Q: What surface does the binder cover on this target, a RelE/StbE family addiction module toxin from Adlercreutzia?

A: The binder, a nanobody, covers a strand near the N-terminus and the neighbouring helices, where hydrophobic side chains lie among mostly acidic ones. Every structure and binding effect described here is a computer prediction rather than a measurement.

Q: The target sequence is: MADIDFSEAFVEGMLKVRLESKRNEIFEKIELLAFVPEMGSRILPESVVRRFGREVRKVVIDPFDIIYRYFPEEDLVFVEGLLYQREAQ

The starting nanobody is: EVQLVESGGGLVQPGRSLTLSCAASGFTVSSYLMGWYRQAPGKQRELVAAIIRRVAVAADSVKGRFTISRDNAKNSIYLQMNSLRPEDTALYYCARIGAAVGGETYEVWGQGTQVTVSS

Backbone model:
């Protein structure tokens, strides 16, 4: 099970999510990343690539994308951001 | 029993500093997204600062003046409030906002501690 850490951008985005149930869904998806770090899609909008580079992955919790990267040598999932899907397009 | 207990509020002069404390029981603060919120009379409750793992953030209105921290050994979070202004006057709440790994999902709120900034 990989370790998990977070960027400031992710935490700021998470705090703007008003529904407790949606925050819970997001954290549950992130927990799954610790078990399956490479499950996220490498198919990324150009805006995401421009901001975070090509090495990130995304997983979806509608209406958001969770952007993260996996560091295999450290067995670490670093959660880079939480983007509203409309803004990421 | 899950509880959050705030302390350290009081009356202070503008420009001074104050440290708020929040002791948690019934759960481990390091496993959660924890935060400080405040509510002034007639206003909505607003985020002041939050902490999870090694990351801490603050609202734009208090950035550079307020710092959240966590002491895992004491199972507590703190809010260091510097350069206090009259607009910082509010009831300050400690909160458990969400779990990062496998924890309980419901929010927990303290009763609040009053901070009054006035000459």
């Amino acid at each position: 099970m990989a370790d998990i850490d977070f960027s400031e951008a992710f935490v700021e985005g998470m705090l703007k999510v008003r529904l407790e149930s949606k925050r819970n869904e997001i954290f549950e998806k992130i927990e799954l990343l610790a078990f399956v770090p490479e499950m996220g899609s490498r198919i990324l909008p150009e805006s995401v690539v421009r901001r975070f580079g090509r090495e990130v992955r995304k997983v979806v919790i509608d209406p958001f994308d969770i952007i993260y990267r996996y560091f295999p040598e450290e067995d670490l999932v670093f959660v880079e951001g939480l983007l509203y899907q409309r803004e990421a397009q | 029993e899950v509880q959050l207990v705030e302390s350290g509020g009081g009356l202070v002069q503008p420009g001074r500093s104050l440290t708020l404390s929040c002791a948690a029981s019934g759960f481990t603060v390091s496993s959660y997204l924890m935060g400080w919120y405040r509510q002034a009379p007639g206003k909505q409750r607003e985020l002041v600062a939050a902490i999870i793992r090694r990351v801490a953030v603050a609202a734009d209105s208090v950035k550079g003046r307020f710092t959240i921290s966590r002491d895992n050994a004491k199972n507590s979070i703190y809010l260091q409030m510097n350069s206090l202004r009259p607009e910082d006057t509010a009831l300050y709440y400690c909160a458990r906002i969400g779990a990062a790994v496998g924890g309980e999902t419901y929010e927990v709120w303290g009763q609040g501690t009053q901070v009054t900034v006035s000459s």

Numbering each chain sequentially, without an antibody scheme, what sits where?

A: The binder's CDR2 loop runs along the target's strand, from Asp3 to Phe6, and onto the helix bearing Glu8, Val11 and Glu12. CDR3 spans target Glu20 to Glu31, CDR1 touches target Phe27, and the framework reaches target Glu12 and Leu15. This design is the first incumbent, meaning the best so far, on which changes are made.

Q: Take Val57Met/Gly102Tyr. Val57 in CDR2 rests on target Glu8, Val11 and Glu12, and the backbone of Gly102 in CDR3 hydrogen-bonds to target Glu31. Is the variant predicted to retain less affinity than the incumbent?

A: Yes, far less. No reliable pose emerges, so crowding by the larger side chains is only a possible reason.

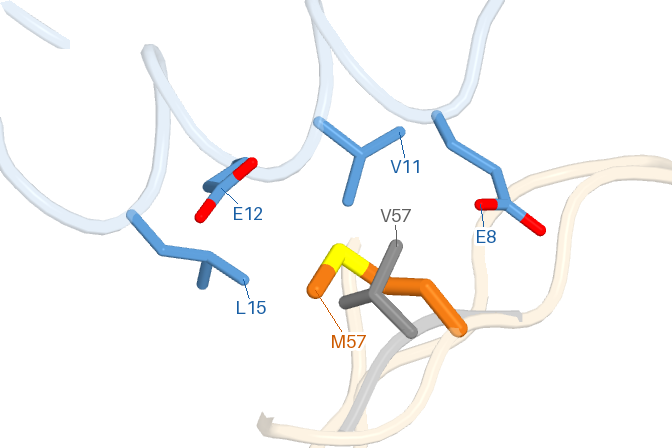
Val57Met beside target Glu8, Val11, Glu12 and Leu15, with the old side chain gray, the new one orange and target residues blue. Only one of the repeated predictions is pictured each time, with dashes for its possible hydrogen bonds; the description keeps to bonds found in a majority of the models.

Q: Val57Glu/Tyr106Pro changes that same valine and a CDR3 tyrosine that grazes target Glu20. How does it alter recognition of the target?

A: Predicted recognition worsens sharply, and the binder's placement is uncertain. Glutamate may be repelled by target Glu8 and Glu12, while proline could distort CDR3.

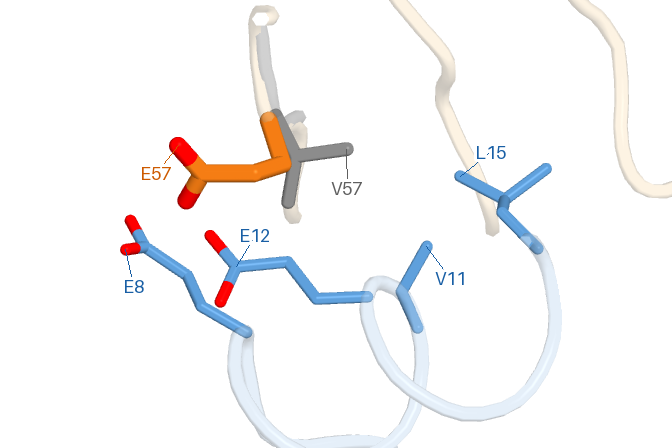
Val57Glu laid onto the earlier design's pose, near target Glu8, Val11, Glu12 and Leu15.

Q: In CDR3, Thr105 hydrogen-bonds to target Asn24. Glu107 forms a salt bridge with target Arg23 and a backbone hydrogen bond to target Glu20, despite sharing its charge. Quick check on Thr105Asn/Glu107His: gain, loss, or wash?

A: A predicted loss, with no dependable structure. Giving up the salt bridge may cost more than relieving the repulsion returns.

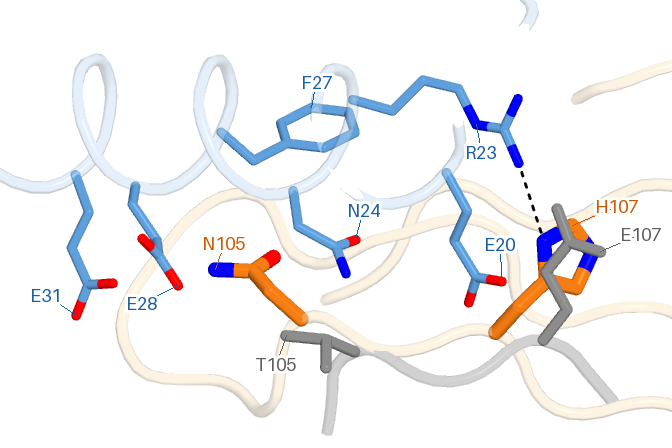
Thr105Asn/Glu107His with target residues including Glu20, Arg23 and Asn24.

Q: Leu33His/Val57Ile/Tyr106Trp changes the CDR1 leucine on target Phe27, the valine on target Val11 and the tyrosine near target Glu20. Does it hold less modelled affinity than the incumbent?

A: Yes, much less. Its contacts cannot be trusted, but polar histidine may be a poorer partner than leucine for the target's phenyl ring. Any of the three changes could contribute.

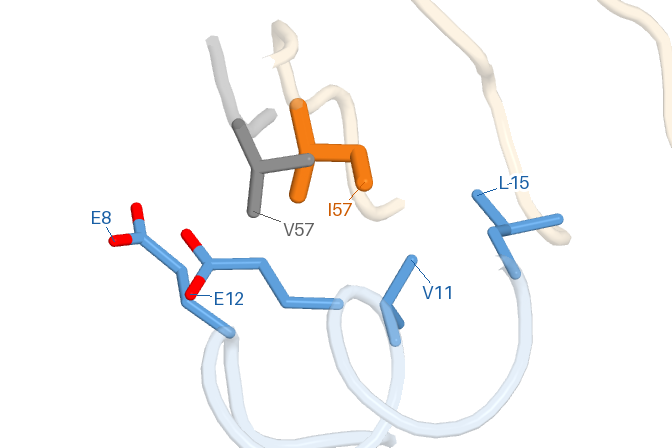
Val57Ile next to target Glu8, Val11, Glu12 and Leu15.

Q: Binder Arg54 pairs with target Asp5, binder Val101 brushes target Ile4 and Glu31, and binder Glu107 pairs with target Arg23. What does Arg54Asn/Val101Tyr/Glu107Tyr do to recognition?

A: It is predicted to worsen greatly. The pose is unresolved, though removing salt bridges from both CDR2 and CDR3 is a plausible cause.

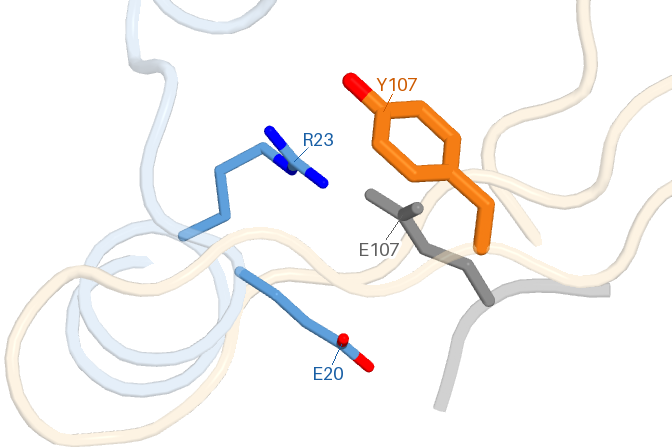
Glu107Tyr superimposed on the earlier design's pose, beside target Glu20 and Arg23.

Q: Ile97Tyr/Gly102Pro/Tyr106Phe is all in CDR3, where the old residues respectively lean on target Arg23, bond to Glu31 and skim Glu20. Gain, loss, or wash?

A: A computed loss, so the starting design stays. There is no firm geometry to inspect, but proline lacks a backbone NH and may forfeit the bond to target Glu31.

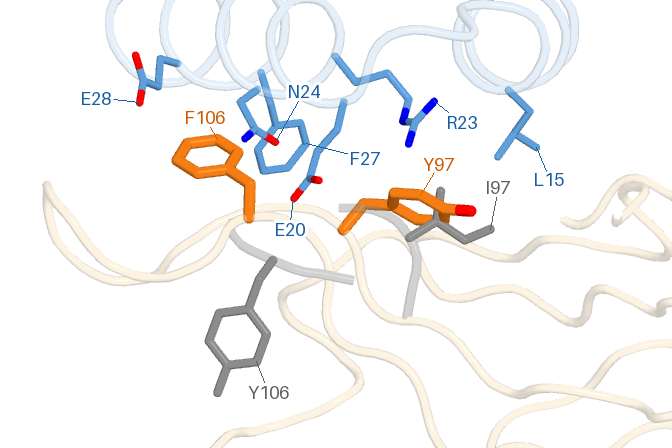
Ile97Tyr and Tyr106Phe with target residues including Leu15, Glu20 and Arg23.

Q: Val55 in CDR2 lies against target Phe6, Glu8 and Val11, and Ala100 in CDR3 against target Phe6 and Phe27. Is Val55Thr/Ala100Val expected to retain less affinity than the incumbent?

A: No, it is predicted to hold far more, and both changes carry forward. Thr55 hydrogen-bonds to the backbone of target Phe6 while still touching Glu8 and Val11, and Val100 sits on target Phe6. Binder Ile52 also gains contact with target Val11, and binder Arg54 a salt bridge with target Asp3. Threonine has roughly valine's shape, so it probably adds a bond without disturbing the fit, though its share of the gain cannot be separated from Val100's.

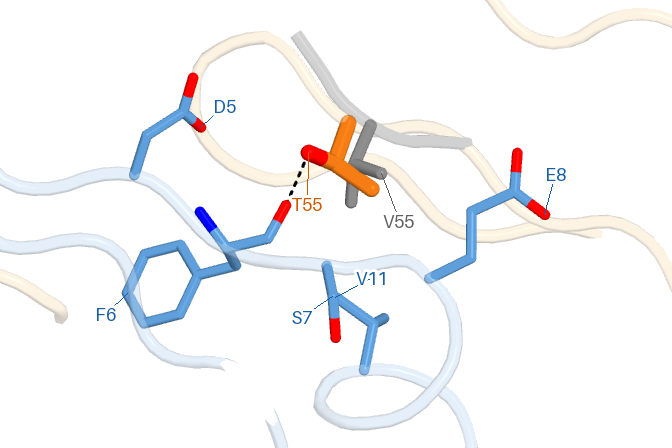
Val55Thr beside target Asp5, Phe6, Ser7, Glu8 and Val11.

Q: Arg53 in CDR2 grips the target's strand, pairing with Asp3, bonding to the Ile4 backbone and lying on Phe6. How does Arg53Asp/Val57Pro, which also replaces the valine over target Val11, alter recognition?

A: Modelled recognition falls far below the new incumbent's, with no settled pose. Aspartate probably turns attraction to target Asp3 into repulsion, and proline may strain the loop.

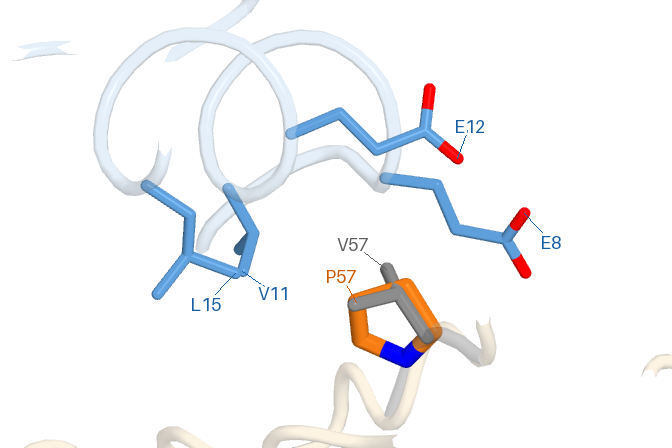
Val57Pro laid onto the earlier design's pose, near target Glu8, Val11, Glu12 and Leu15.

Q: Binder Val101 now nestles against target Met1 and Glu31, while binder Gly102 and Thr105 bond to target Glu31 and Asn24. Quick check on Val101Asn/Gly102Asn/Thr105Asn: gain, loss, or wash?

A: A predicted loss. Asn101 and Asn102 only graze target Glu31, although Asn105 holds target Asn24 through a backbone hydrogen bond. Binder Arg54 also loses its bridge to target Asp3. The tip of CDR3 seems to give up useful contact without replacing it.

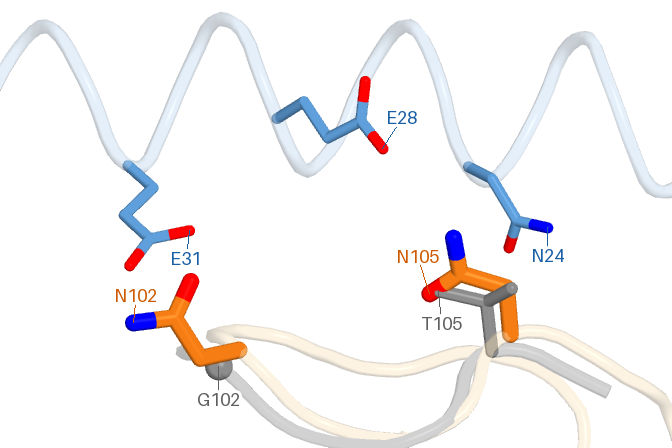
Thr105Asn and Gly102Asn beside target Asn24, Glu28 and Glu31.

Q: Val57Ala/Gly98Ile/Ala99Ile trims the valine on target Glu8, Val11 and Glu12, and enlarges two CDR3 residues that scarcely reach target Phe27. Does it retain less computed affinity?

A: Yes, far less, and no convincing complex emerges. Alanine may leave target Val11 poorly covered, or the loop may lack room for two isoleucines.

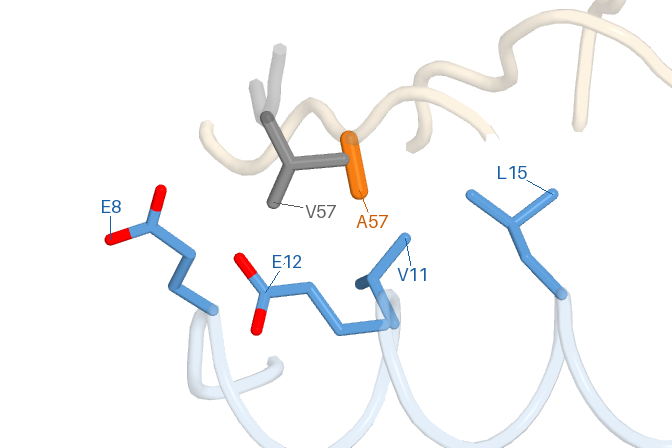
Val57Ala with target Glu8, Val11, Glu12 and Leu15.

Q: In CDR2, Ala50 touches target Leu15 and Ile52 sits among target Phe6, Val11 and Phe27. Binder Tyr106 just reaches target Glu20. How does Ala50Arg/Ile52Thr/Tyr106Thr affect recognition?

A: It worsens greatly in the prediction. The new contacts are uncertain, but a bulky charge and a hydroxyl would likely be costly to bury against this hydrophobic patch.

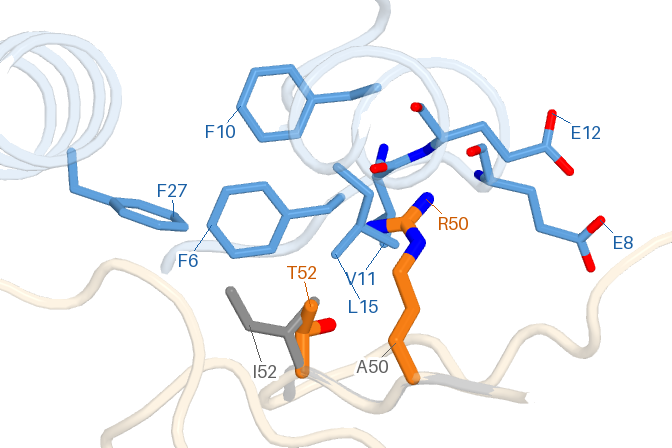
Ile52Thr and Ala50Arg overlaid on the earlier design's pose, with target residues including Phe6, Val11, Leu15 and Phe27.

Q: Arg53Trp/Thr55Tyr replaces the side chains that bond to the target backbone at Ile4 and Phe6. Gain, loss, or wash?

A: A large predicted loss, without a trustworthy pose. Tryptophan cannot form the salt bridge to target Asp3, and tyrosine probably carries its hydroxyl too far out to stand in for threonine.

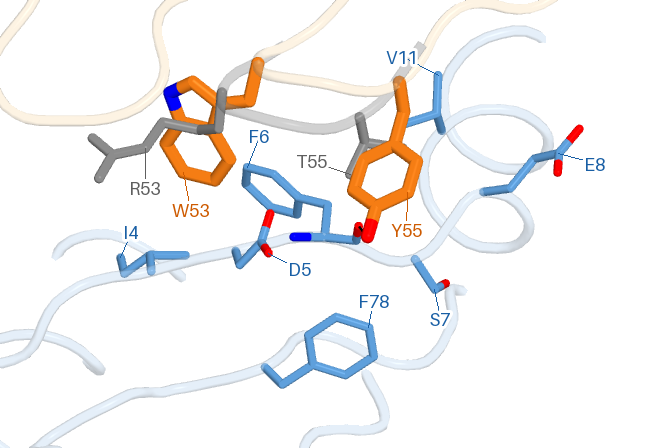
Thr55Tyr and Arg53Trp with target residues including Ile4, Phe6, Glu8 and Val11.

Q: Binder Val57 lies across target Glu8, Val11 and Glu12, and binder Ile97 against target Arg23. Is Val57Lys/Ile97Trp predicted to retain less affinity than the incumbent?

A: Yes, much less. Yet Lys57 forms salt bridges with both target glutamates, and Trp97 touches target Leu15 and Arg23. Binder Ile52 does lose target Val11, but the contacts do not readily explain so large a drop. New salt bridges may not repay the cost of stripping water from their charges.

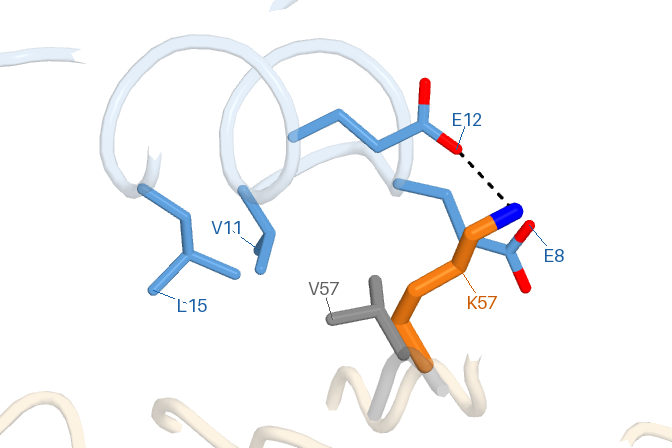
Val57Lys beside target Glu8, Val11, Glu12 and Leu15.

Q: Thr55Asn/Thr105Asp swaps the threonines that bond to the target's Phe6 backbone and to its Asn24. How does recognition change?

A: It is modelled as far worse. Asn55 keeps the hydrogen bond but loses target Val11, which suggests that threonine's methyl group matters too. Asp105 still contacts target Asn24 but sits near target Glu28, where the like charges probably repel.

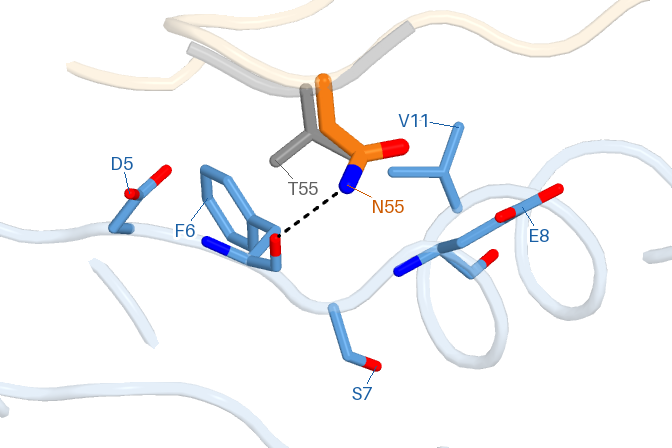
Thr55Asn next to target Asp5, Phe6, Ser7, Glu8 and Val11.

Q: Ile52Thr/Ile97Asp replaces one isoleucine on target Phe6, Val11 and Phe27, and another on target Arg23. Gain, loss, or wash?

A: A large computed loss, and the pose shifts. Thr52 keeps only target Phe6, and Asp97 moves against target Phe27. Binder Arg45 picks up target Glu20 and Arg23, but CDR2 loses contacts from Ala50, Arg53 and Arg54. The polar replacements may loosen the packing that seats the binder.

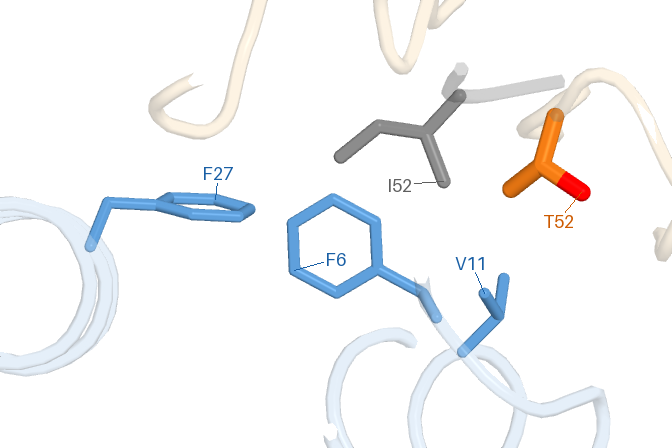
Ile52Thr among target Phe6, Val11 and Phe27.

Q: Ile52Phe/Ile97Glu/Val100Glu changes those same isoleucines, plus the valine on target Phe6. Does it hold less predicted affinity than the incumbent?

A: Yes, far less, with no clear binding arrangement. Phenylalanine may overfill its space, and the glutamates bring negative charge toward a hydrophobic patch with acidic surroundings.

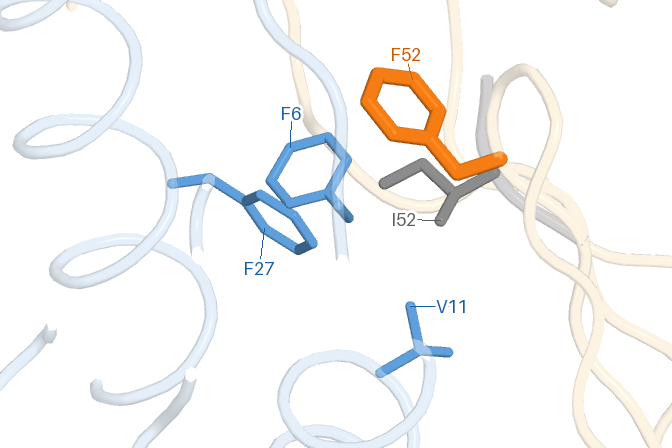
Ile52Phe with target Phe6, Val11 and Phe27.

Q: Binder Leu33 rests on target Phe27, and binder Arg53 engages target Asp3, Ile4 and Phe6. How does Leu33Tyr/Arg53Leu alter recognition?

A: Predicted recognition worsens sharply, and the structure is too uncertain to read. Leucine cannot supply arginine's charge or side-chain hydrogen bonds, which likely hurts, and tyrosine may crowd target Phe27.

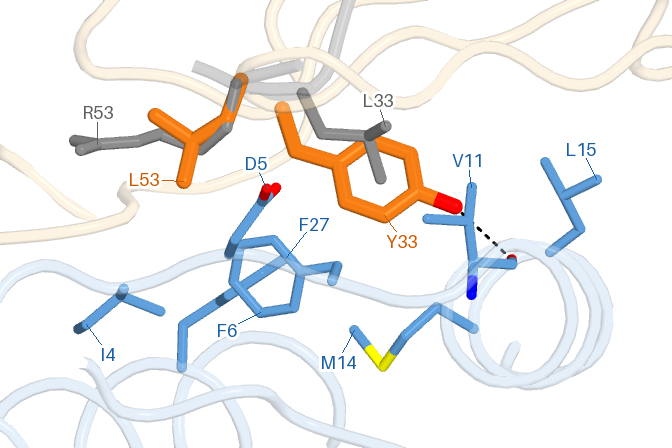
Leu33Tyr/Arg53Leu with target residues including Ile4, Phe6 and Phe27.

Q: In CDR3, Ile97 leans on target Arg23, and Val101 on target Met1 and Glu31. Quick check on Ile97Leu/Val101Ile: gain, loss, or wash?

A: A predicted gain, making this the incumbent. Leu97 forms a backbone hydrogen bond to target Arg23, and Ile101 reaches target Ile4 as well as Met1 and Glu31. Binder Thr105 adds a backbone bond to target Asn24. Together, these modest changes of hydrophobic shape may help CDR3 settle against the target.

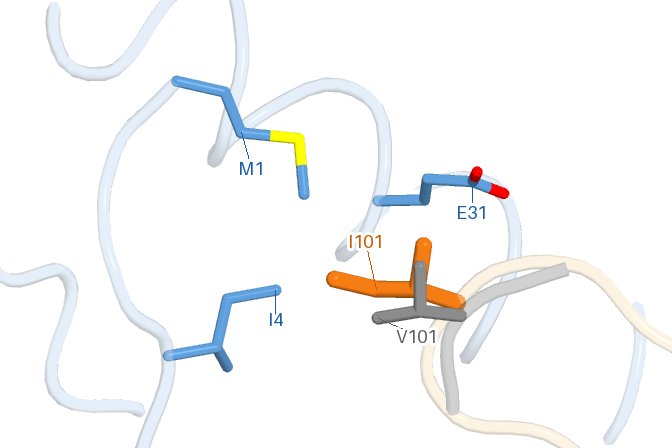
Val101Ile beside target Met1, Ile4 and Glu31.

Q: Binder Ile52 contacts target Phe6, Val11 and Phe27, binder Thr105 bonds to target Asn24, and binder Tyr106 skims target Glu20. Is Ile52Val/Thr105Pro/Tyr106Asn expected to retain less affinity than the incumbent?

A: No, it is predicted to hold more, and all three changes are kept. Val52 stays on target Phe6 and Val11, while binder Val100 now reaches target Phe27. Pro105 touches target Asn24 without hydrogen bonds, Asn106 still only skims target Glu20, and binder Ile101 loses its packing against target Glu31. These contacts do not clearly explain the gain, though proline might stiffen CDR3 in a suitable shape.

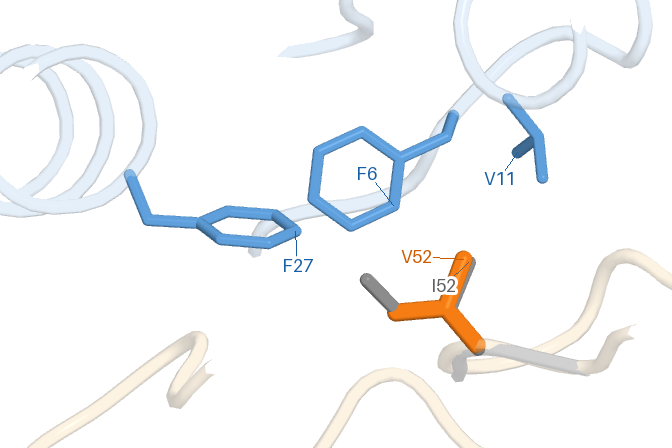
Ile52Val among target Phe6, Val11 and Phe27.

Q: Which design comes out best overall?

A: The one carrying Ile52Val/Val55Thr/Ile97Leu/Ala100Val/Val101Ile/Thr105Pro/Tyr106Asn. It is predicted to bind far better than the start, and its interface is modelled with confidence.

Its sequence is: EVQLVESGGGLVQPGRSLTLSCAASGFTVSSYLMGWYRQAPGKQRELVAAIVRRTAVAADSVKGRFTISRDNAKNSIYLQMNSLRPEDTALYYCARLGAVIGGEPNEVWGQGTQVTVSS

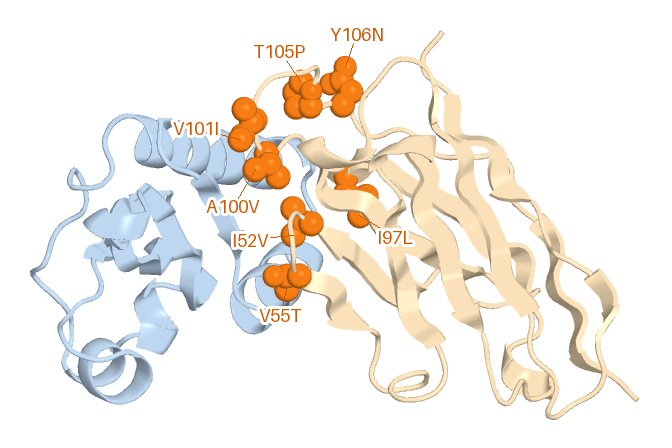
The whole final complex, with the target pale blue, the binder pale orange and side chains that differ from the start as orange spheres.

Q: What does this target want from a binder?

A: The predictions favor compact aliphatic side chains over target Phe6, Val11, Leu15 and Phe27, supplied by binder Leu33, Leu47, Ala50, Val52, Val57 and Val100. Binder Ile101 extends that cover to target Met1 and Ile4.

Around this patch, they favor well-placed polar groups. Binder Arg53 and Arg54 meet target Asp3 and Asp5, and binder Thr55 both bonds to the target's Phe6 backbone and touches its Val11. Binder Lys63 and Glu107 pair with target Glu12 and Arg23. In CDR3, Leu97 and Gly102 offer backbone bonds to target Arg23 and Glu31, while Pro105 shows that packing on target Asn24 can suffice.

They disfavor designs that remove those arginines or binder Glu107, put polar or aromatic residues at binder position 52, or put acidic or aromatic ones at 97. Added acids near the target's glutamates fare poorly, as does every design replacing binder Val57. Because changes always come in groups, these preferences are inferences, but overall the predictions favor keeping the existing salt bridges and refining shape in small steps.